Designing a minibinder for a leucine-rich repeat protein

The target is leucine-rich repeat-containing protein 51 from Schistosomatidae.

Target sequence: MTELADKKSDDESFGIFQPLDYSFLNIKNLSDLPVCSPRIIPSINSVIKKDINGKWISQTLKINNNQIEDISTLPIVVYELLGDTSNLTWLDLSCNNIPSIPNSFSSLKHLKIIYMHGNKIATFQEVIKLRQLPKLTKLTLHGNPIEKEKGYFHTVLSILPNLVTLDFTGISRADKQTAALIRRPGQNKH

Starting binder: MSEKNKKLLEAYEEFVKKRFKKNPEKGELFKERISEILSEDLDQFDSVDQFKSYLESEKDFLER

Co-folded model of the target and the binder:
């Protein structure tokens, strides 16, 4: 036990903090997060901490493996948890019951990584809403109904040409070239 | 234990062995991070592929 505690990471000295982890808590409503206790993983050399204002210090929010359907209030909840939505760069919403991506996501402008796999996203209209995230480079959408759509992979890339990774798969130059030939339904031509 | 859950645990052990072969110290940290979830309800995972996606996301967090 003592030896395991001595294996702590120095991530905090480099400005990288532990994830704020609400995974596997049977949560149905985002409004419950501020009154829930996040998970503590004893093997981590640092425990997630709060600042002087009582806000969690992290760049990562894990809400995976719950029963959430409605994420329209996520920016409000992020503000309540972190005090500043600009701190959030990595969001794990995987394995919930989410059918739609709200336009309010546009306020989470610093997101670089979103995991949405294992949800209920069915149409490319939902993916279009992610165009408002200028820093987004990694996305997952596999295990959603949308994955069954013809041309799924390259259509997502045509909507979000700045992705580096989709569904844990690195995006090649050939993938980008193929995606550039696709015209997205209902989109402005650019 | 269910047949699905036996396959999930086999996939877990293969994932750790293969993906942390060159970095066994991180493999041990990964196992410590996952052990709480493995002791809970694995029935939340519909398939081996879904569980592997969860393991991929957790490896990404560990290696960030």
């Amino acid at each position: 036990m003592t030896e395991l505690a001595d294996k702590k990471s120095d991530d905090e000295s480099f400005g990288i903090f532990q994830p704020l982890d609400y995974s596997f808590l049977n949560i149905k409503n985002l409004s419950d997060l501020p009154v829930c206790s996040p998970r503590i993983i004893p093997s981590i050399n640092s425990v997630i901490k709060k600042d002087i204002n009582g806000k969690w210090i992290s760049q990562t929010l894990k809400i995976n493996n719950n029963q959430i359907e409605d994420i329209s209030t996520l920016p409000i909840v992020v503000y309540e948890l972190l005090g500043d939505t600009s701190n959030l760069t990595w969001l794990d919403l995987s394995c919930n019951n989410i059918p739609s991506i709200p336009n309010s996501f546009s306020s989470l402008k610093h997101l670089k990584i979103i995991y949405m796999h294992g949800n209920k996203i069915a149409t490319f209209q939902e993916v279009i809403k992610l165009r408002q995230l200028p820093k987004l480079t990694k996305l997952t959408l596999h295990g959603n109904p949308i994955e069954k759509e013809k041309g799924y992979f390259h259509t997502v890339l045509s909507i979000l040409p700045n992705l580096v990774t989709l569904d844990f798969t690195g995006i090649s130059r050939a993938d980008k070239q193929t995606a550039a030939l696709i015209r997205r339904p209902g989109q402005n031509k650019h | 234990m269910s047949e699905k859950n036996k396959k999930l645990l086999e996939a877990y052990e293969e994932f750790v062995k293969k993906r942390f072969k060159k970095n066994p110290e991180k493999g041990e940290l990964f196992k410590e991070r996952i052990s709480e979830i493995l002791s809970e309800d694995l029935d939340q995972f519909d398939s081996v592929d879904q569980f592997k996606s969860y393991l991929e996301s957790e490896k990404d967090f560990l290696e960030r």

Every structure and binding outcome here is computed, and none has been measured.

1. What does E40Y/D60Y do to the starting binder? Its E40 only grazes target R39, while D60 rests on target W90 and hydrogen-bonds to target Y115. Prediction: The variant scores below the start. Y40 finds no lasting partner, and Y60 touches target F168 in place of the aspartate's contacts. Losing the hydrogen bond may be the cost, though either substitution could contribute.

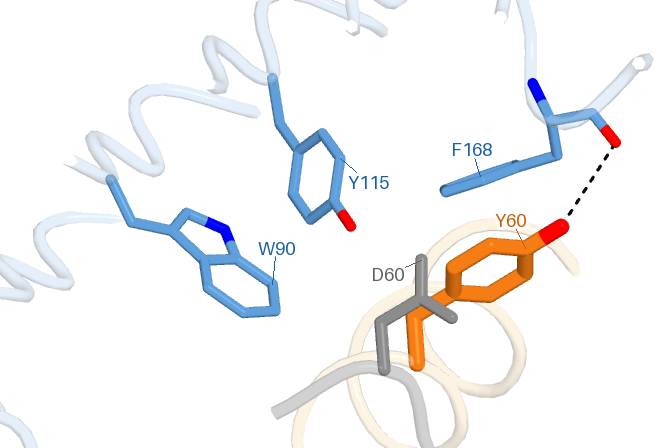
D60Y, with the old side chain in gray, the new one in orange, and target W90, Y115 and F168 in blue. Here and below, any dashes link polar atoms that lie close in one sampled model; a bond that most other predictions lack is treated as absent in the text.

2. How does F61E fare? Binder F61, in helix 3, lies against target strand residues T60, K62, W90, D92 and Y115. Prediction: Predicted affinity is far lower than for the start, and the binder can no longer be placed reliably. Glutamate probably fails because it replaces a broad nonpolar contact with a charge beside aromatic rings and the acidic target D92.

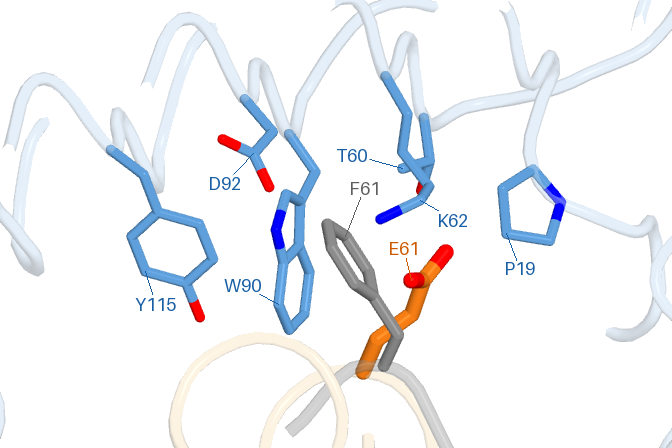
F61E with target P19, T60, K62, W90, D92 and Y115.

3. What about D60Y alone, replacing the aspartate that meets target W90 and Y115? Prediction: It is predicted to bind more weakly than the start. The tyrosine reaches target W90, I113, Y115 and K138 and hydrogen-bonds to that lysine, but the bond to target Y115 is gone. Binder R33 also comes near the like-charged target K62. The broader contact apparently cannot make up for these changes.

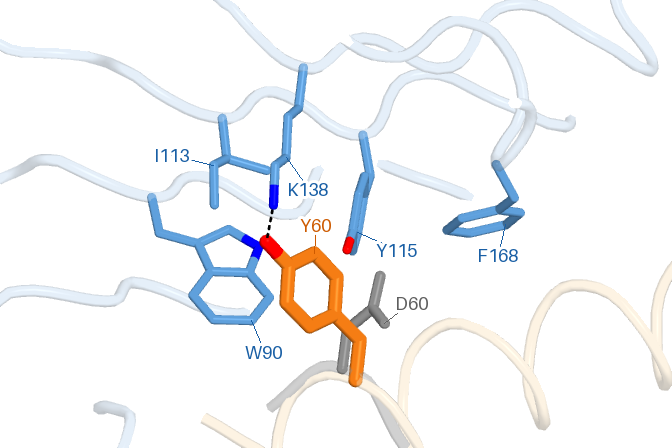
D60Y with target W90, I113, Y115, K138 and F168.

4. What follows from L29K/S53D? Binder L29 has no stable target contact, while S53 touches target H117 and H142 and hydrogen-bonds to the latter. Prediction: The pair is computed to be unfavorable relative to the start. K29 remains unengaged, and D53 keeps the serine's contacts and adds target F168. Binder R64 loses its hydrogen bond to the backbone of target F17, which may matter, but neither substitution can be blamed alone.

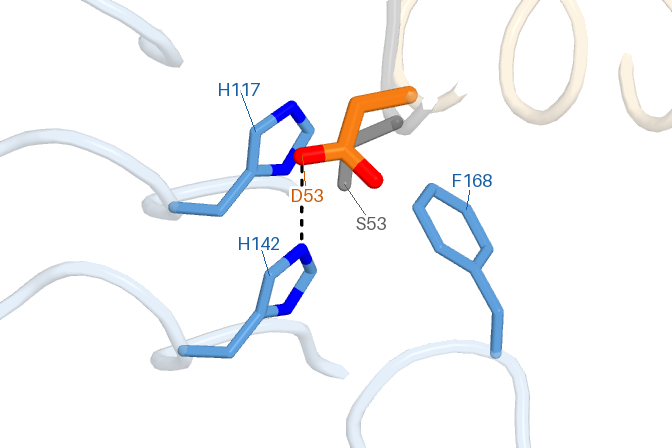
S53D with target H117, H142 and F168.

5. How does L29E, at the same unengaged position in helix 2, compare with the start? Prediction: Predicted affinity is higher, and this becomes the best design so far. E29 now touches target I44. That contact may help, and glutamate may also suit a partly exposed site better than leucine does.

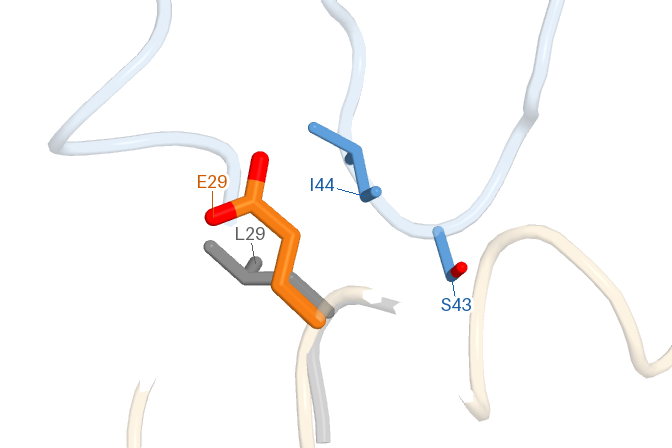
L29E with target S43 and I44.

6. What is the effect of S53A? The binder's serine, in helix 3, touches target H117 and hydrogen-bonds to target H142. Prediction: The variant scores below the best design so far. Alanine touches both histidines but has no hydroxyl, so the missing hydrogen bond is a likely cause. Binder E58 also moves near the like-charged target D92.

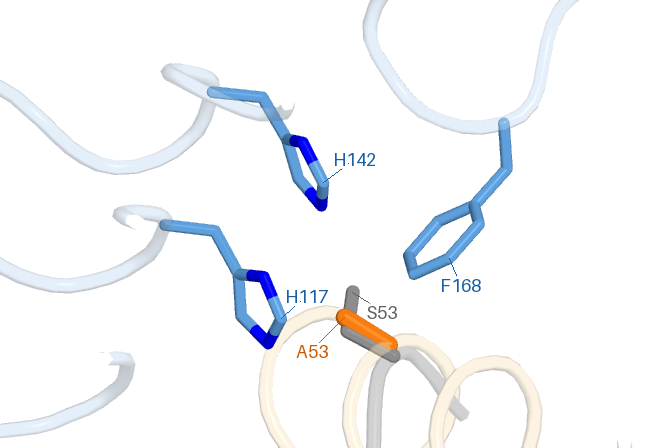
S53A with target H117, H142 and F168.

7. What happens with E56W/S57R? In helix 3, binder E56 leans on target F168 and S57 on target Y115. Prediction: This variant is predicted to bind far more weakly than the best design so far. No dependable bound arrangement emerges, so the new contacts are unknown. Two larger side chains may crowd the helix off the target, although their effects cannot be separated.

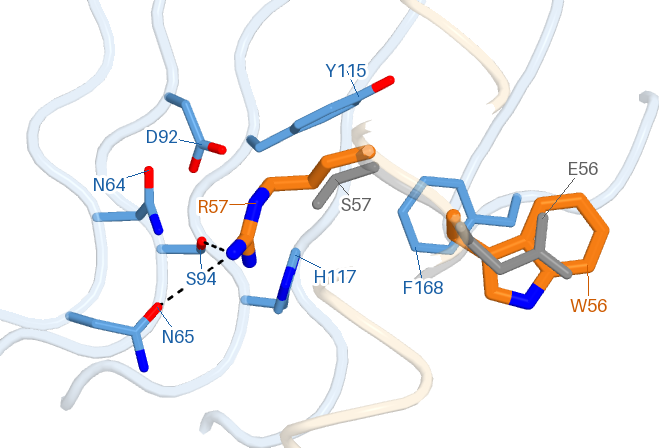
E56W/S57R with target residues including D92, Y115, H117 and F168.

8. How does helix 2 respond to E36L/I37L? Binder E36 forms a salt bridge with target R39, and I37 sits against target F24. Prediction: Predicted affinity is about level with the best design so far, and the pair is not kept. Both leucines touch target I41, and L36 also reaches target P42. The new nonpolar contacts may roughly offset those given up.

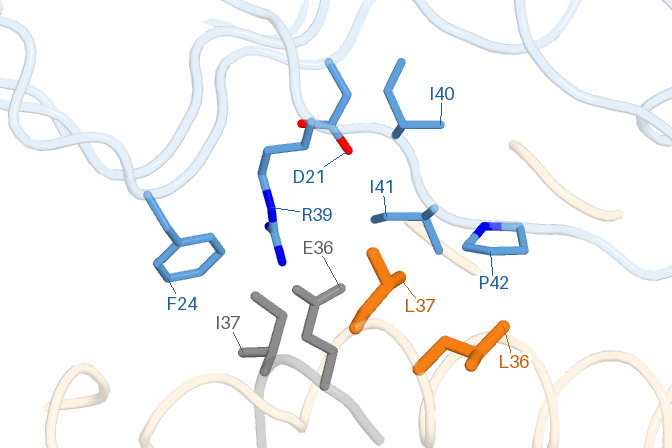
E36L/I37L with target F24, R39, I41 and P42.

9. What does I37V/E56K do, given that binder I37 touches target F24 and E56 touches target F168? Prediction: The pair is computed to be favorable, and both substitutions join L29E in the best design so far. Each new residue keeps the old partner, so the contacts do not explain the gain. Binder E58 again approaches target D92, which suggests that this proximity is tolerable.

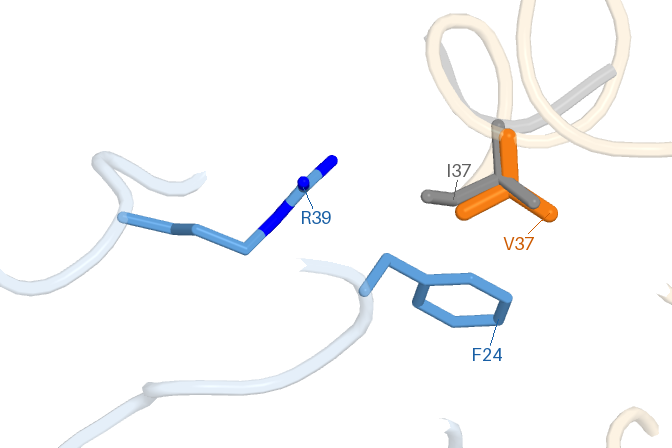
I37V with target F24 and R39.

10. What comes of V37A/F61M? Binder V37 contacts target F24, while F61 now rests on target P19 and W90. Prediction: Predicted affinity is lower than for the best design so far. A37 has no lasting contact, M61 meets target T60, K62 and W90, and binder R64 picks up target P19. Alanine may be too short to reach target F24, though the methionine could share the blame.

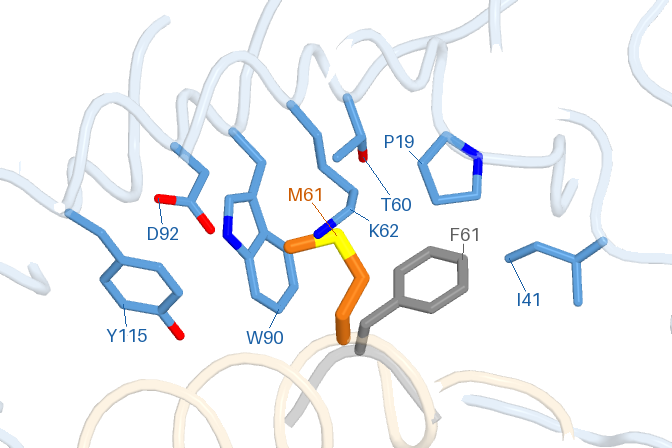
F61M with target residues including P19, T60, K62 and W90.

11. How does K56Y/D60I fare? Binder K56 lies against target F168, and D60 still touches target W90 and hydrogen-bonds to target Y115. Prediction: It scores below the best design so far. Both new residues touch target F168, and I60 keeps target W90, but its side chain cannot hydrogen-bond. As with D60Y, losing the bond to target Y115 is a plausible cause.

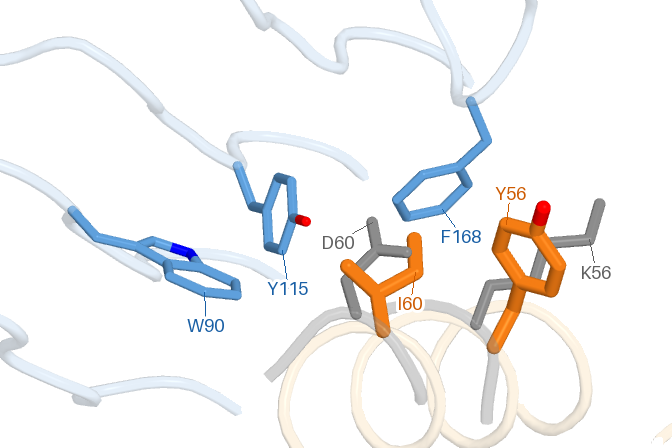
K56Y/D60I with target W90, Y115 and F168.

12. What is the result of Y54M/F61Y? Binder Y54 meets target F24, and F61 meets target P19 and W90. Prediction: The pair is computed to be strongly unfavorable against the best design so far. Y61 keeps both partners, but M54 loses its hold. In helix 2, binder R33 parts from target I41 and binder D41 from target F24. The ring at position 54 may help seat both helices, though the added hydroxyl at 61 could also hurt.

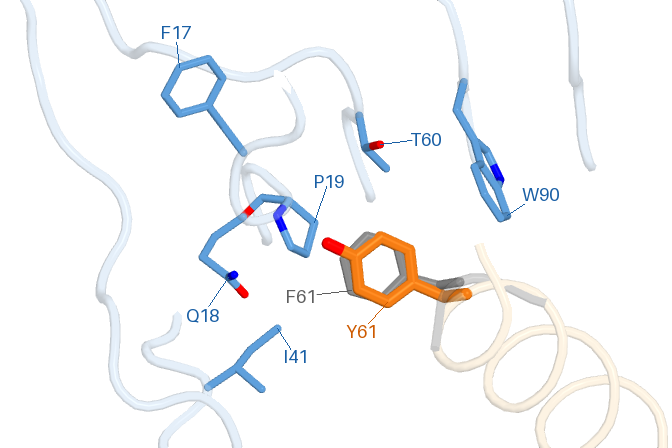
F61Y with target residues including P19, I41, T60 and W90.

13. What about S57A/F61L, where binder S57 touches target Y115 and F61 touches target P19 and W90? Prediction: The variant is predicted to bind more tightly and becomes the best design so far. Both positions keep their partners, while A57 adds target F168 and L61 adds target T60 and K62. Compact nonpolar side chains may let helix 3 settle against the target's strands, but the credit belongs to the pair.

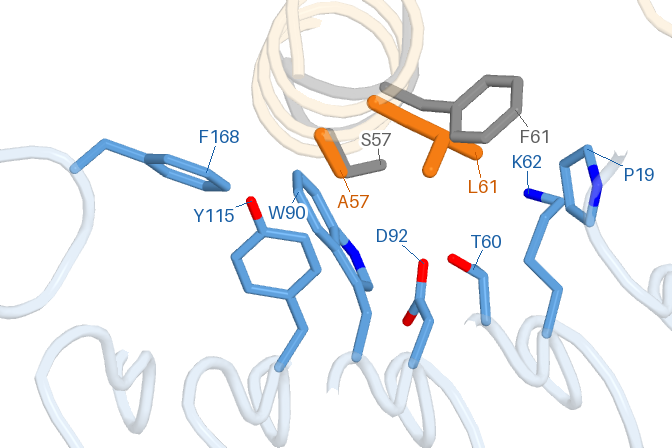
S57A/F61L with target P19, T60, K62, W90, Y115 and F168.

14. What does E29D/R33N change? Binder E29 now only brushes target I44, and R33 lies against target I41 and I44. Prediction: The variant scores about the same as the best design so far and is not carried forward. D29 has no stable partner, N33 hydrogen-bonds to the backbone of target S43, and binder E32 and R64 gain target P42 and P19, respectively. The target loop facing helix 2 seems to accept several arrangements.

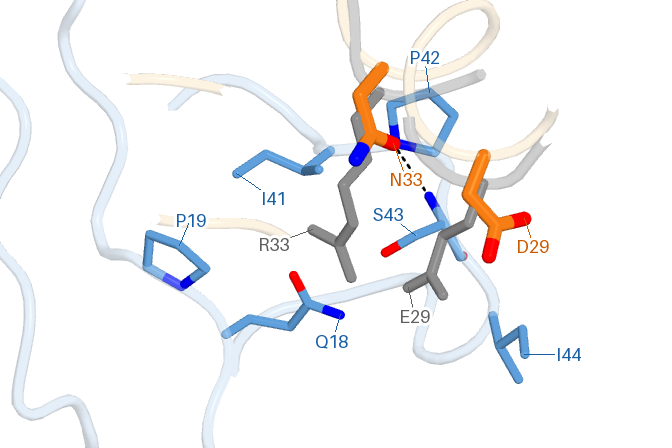
E29D/R33N with target Q18, P19, I41, P42, S43 and I44.

15. How does D41H/D46E compare? Binder D41, in helix 2, touches target F24, while D46, in a loop, makes no regular target contact. Prediction: It scores above the best design so far, and both substitutions are kept. H41 still touches target F24, and E46 remains free of the target. A histidine ring may suit that phenylalanine better than a carboxylate does, though no variant tests it alone.

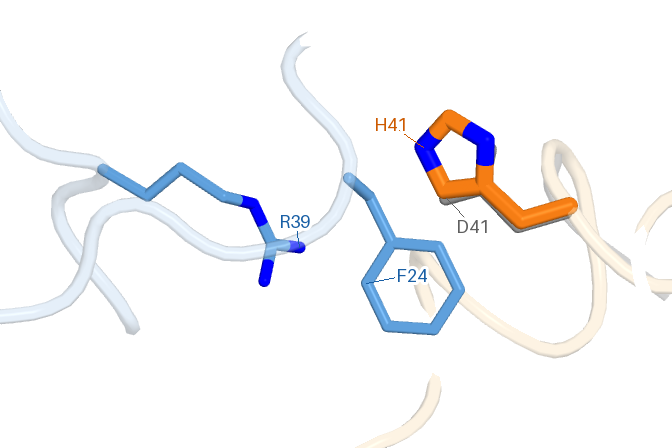
D41H with target F24 and R39.

16. What happens with R33D/L61F? Binder R33 hydrogen-bonds to target Q18 and touches target I41, while L61 contacts target P19, T60, K62 and W90. Prediction: Predicted affinity is essentially unchanged, so the best design so far stands. D33 hydrogen-bonds to the backbone and side chain of target S43, and F61 regains its starting contacts. Binder E29 gains target S43 and R64 gains target P19, but A57 loses target F168. These exchanges appear to cancel.

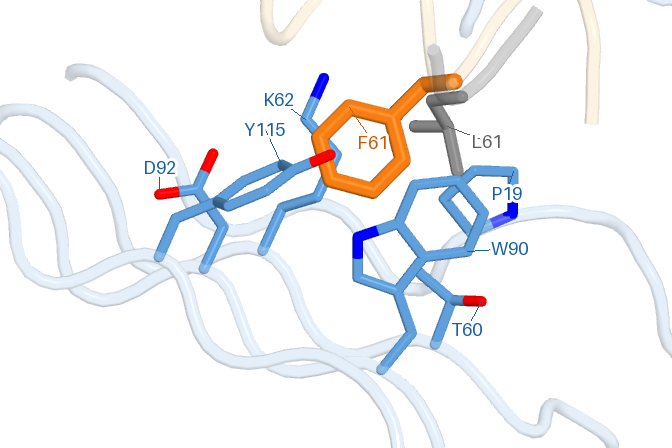
L61F with target P19, T60, K62, W90, D92 and Y115.

The best design overall is variant 15, which carries L29E/I37V/D41H/D46E/E56K/S57A/F61L. It is predicted to bind far more tightly than the start, with a confidently modelled interface.

Final binder: MSEKNKKLLEAYEEFVKKRFKKNPEKGEEFKERISEVLSEHLDQFESVDQFKSYLKAEKDLLER

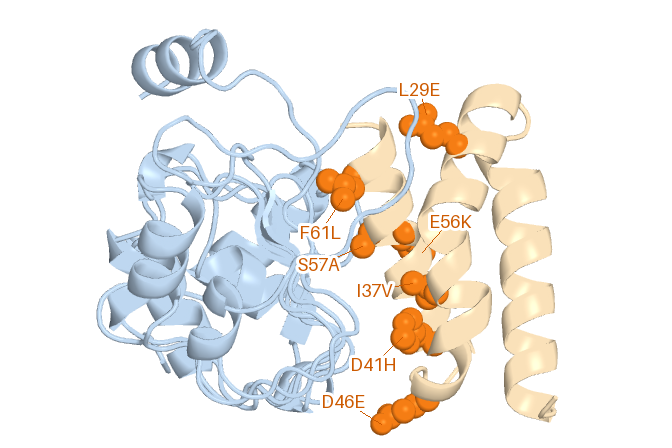
The final complex, with the target in pale blue, the binder in pale orange and side chains that differ from the start as orange spheres.

What does this target want from a binder? Along helix 3, the predictions favor a nonpolar leucine or phenylalanine at binder position 61, against target T60, K62 and W90. They favor aspartate at 60 and serine at 53, which hydrogen-bond to target Y115 and H142, respectively. A small residue at 57 and lysine at 56 suit the surface around target Y115 and F168, although that evidence comes from paired substitutions.

Around target F24, the predictions favor rings and branched nonpolar side chains: binder Y54, H41 and V37, alongside the untested Q44 and F45. The final model also holds salt bridges from binder E36 to target R39 and from binder E58 to target K62. Glutamate is preferred to leucine at binder position 29, while 33 and 36 appear more tolerant.

The predictions argue most clearly against glutamate at 61 and against removing the hydrogen bonds made by binder S53 and D60. They also disfavor enlarging 56 and 57 together, and the pairs that cut 37 back to alanine or remove the ring at 54. Touching more of the target does not by itself raise predicted affinity.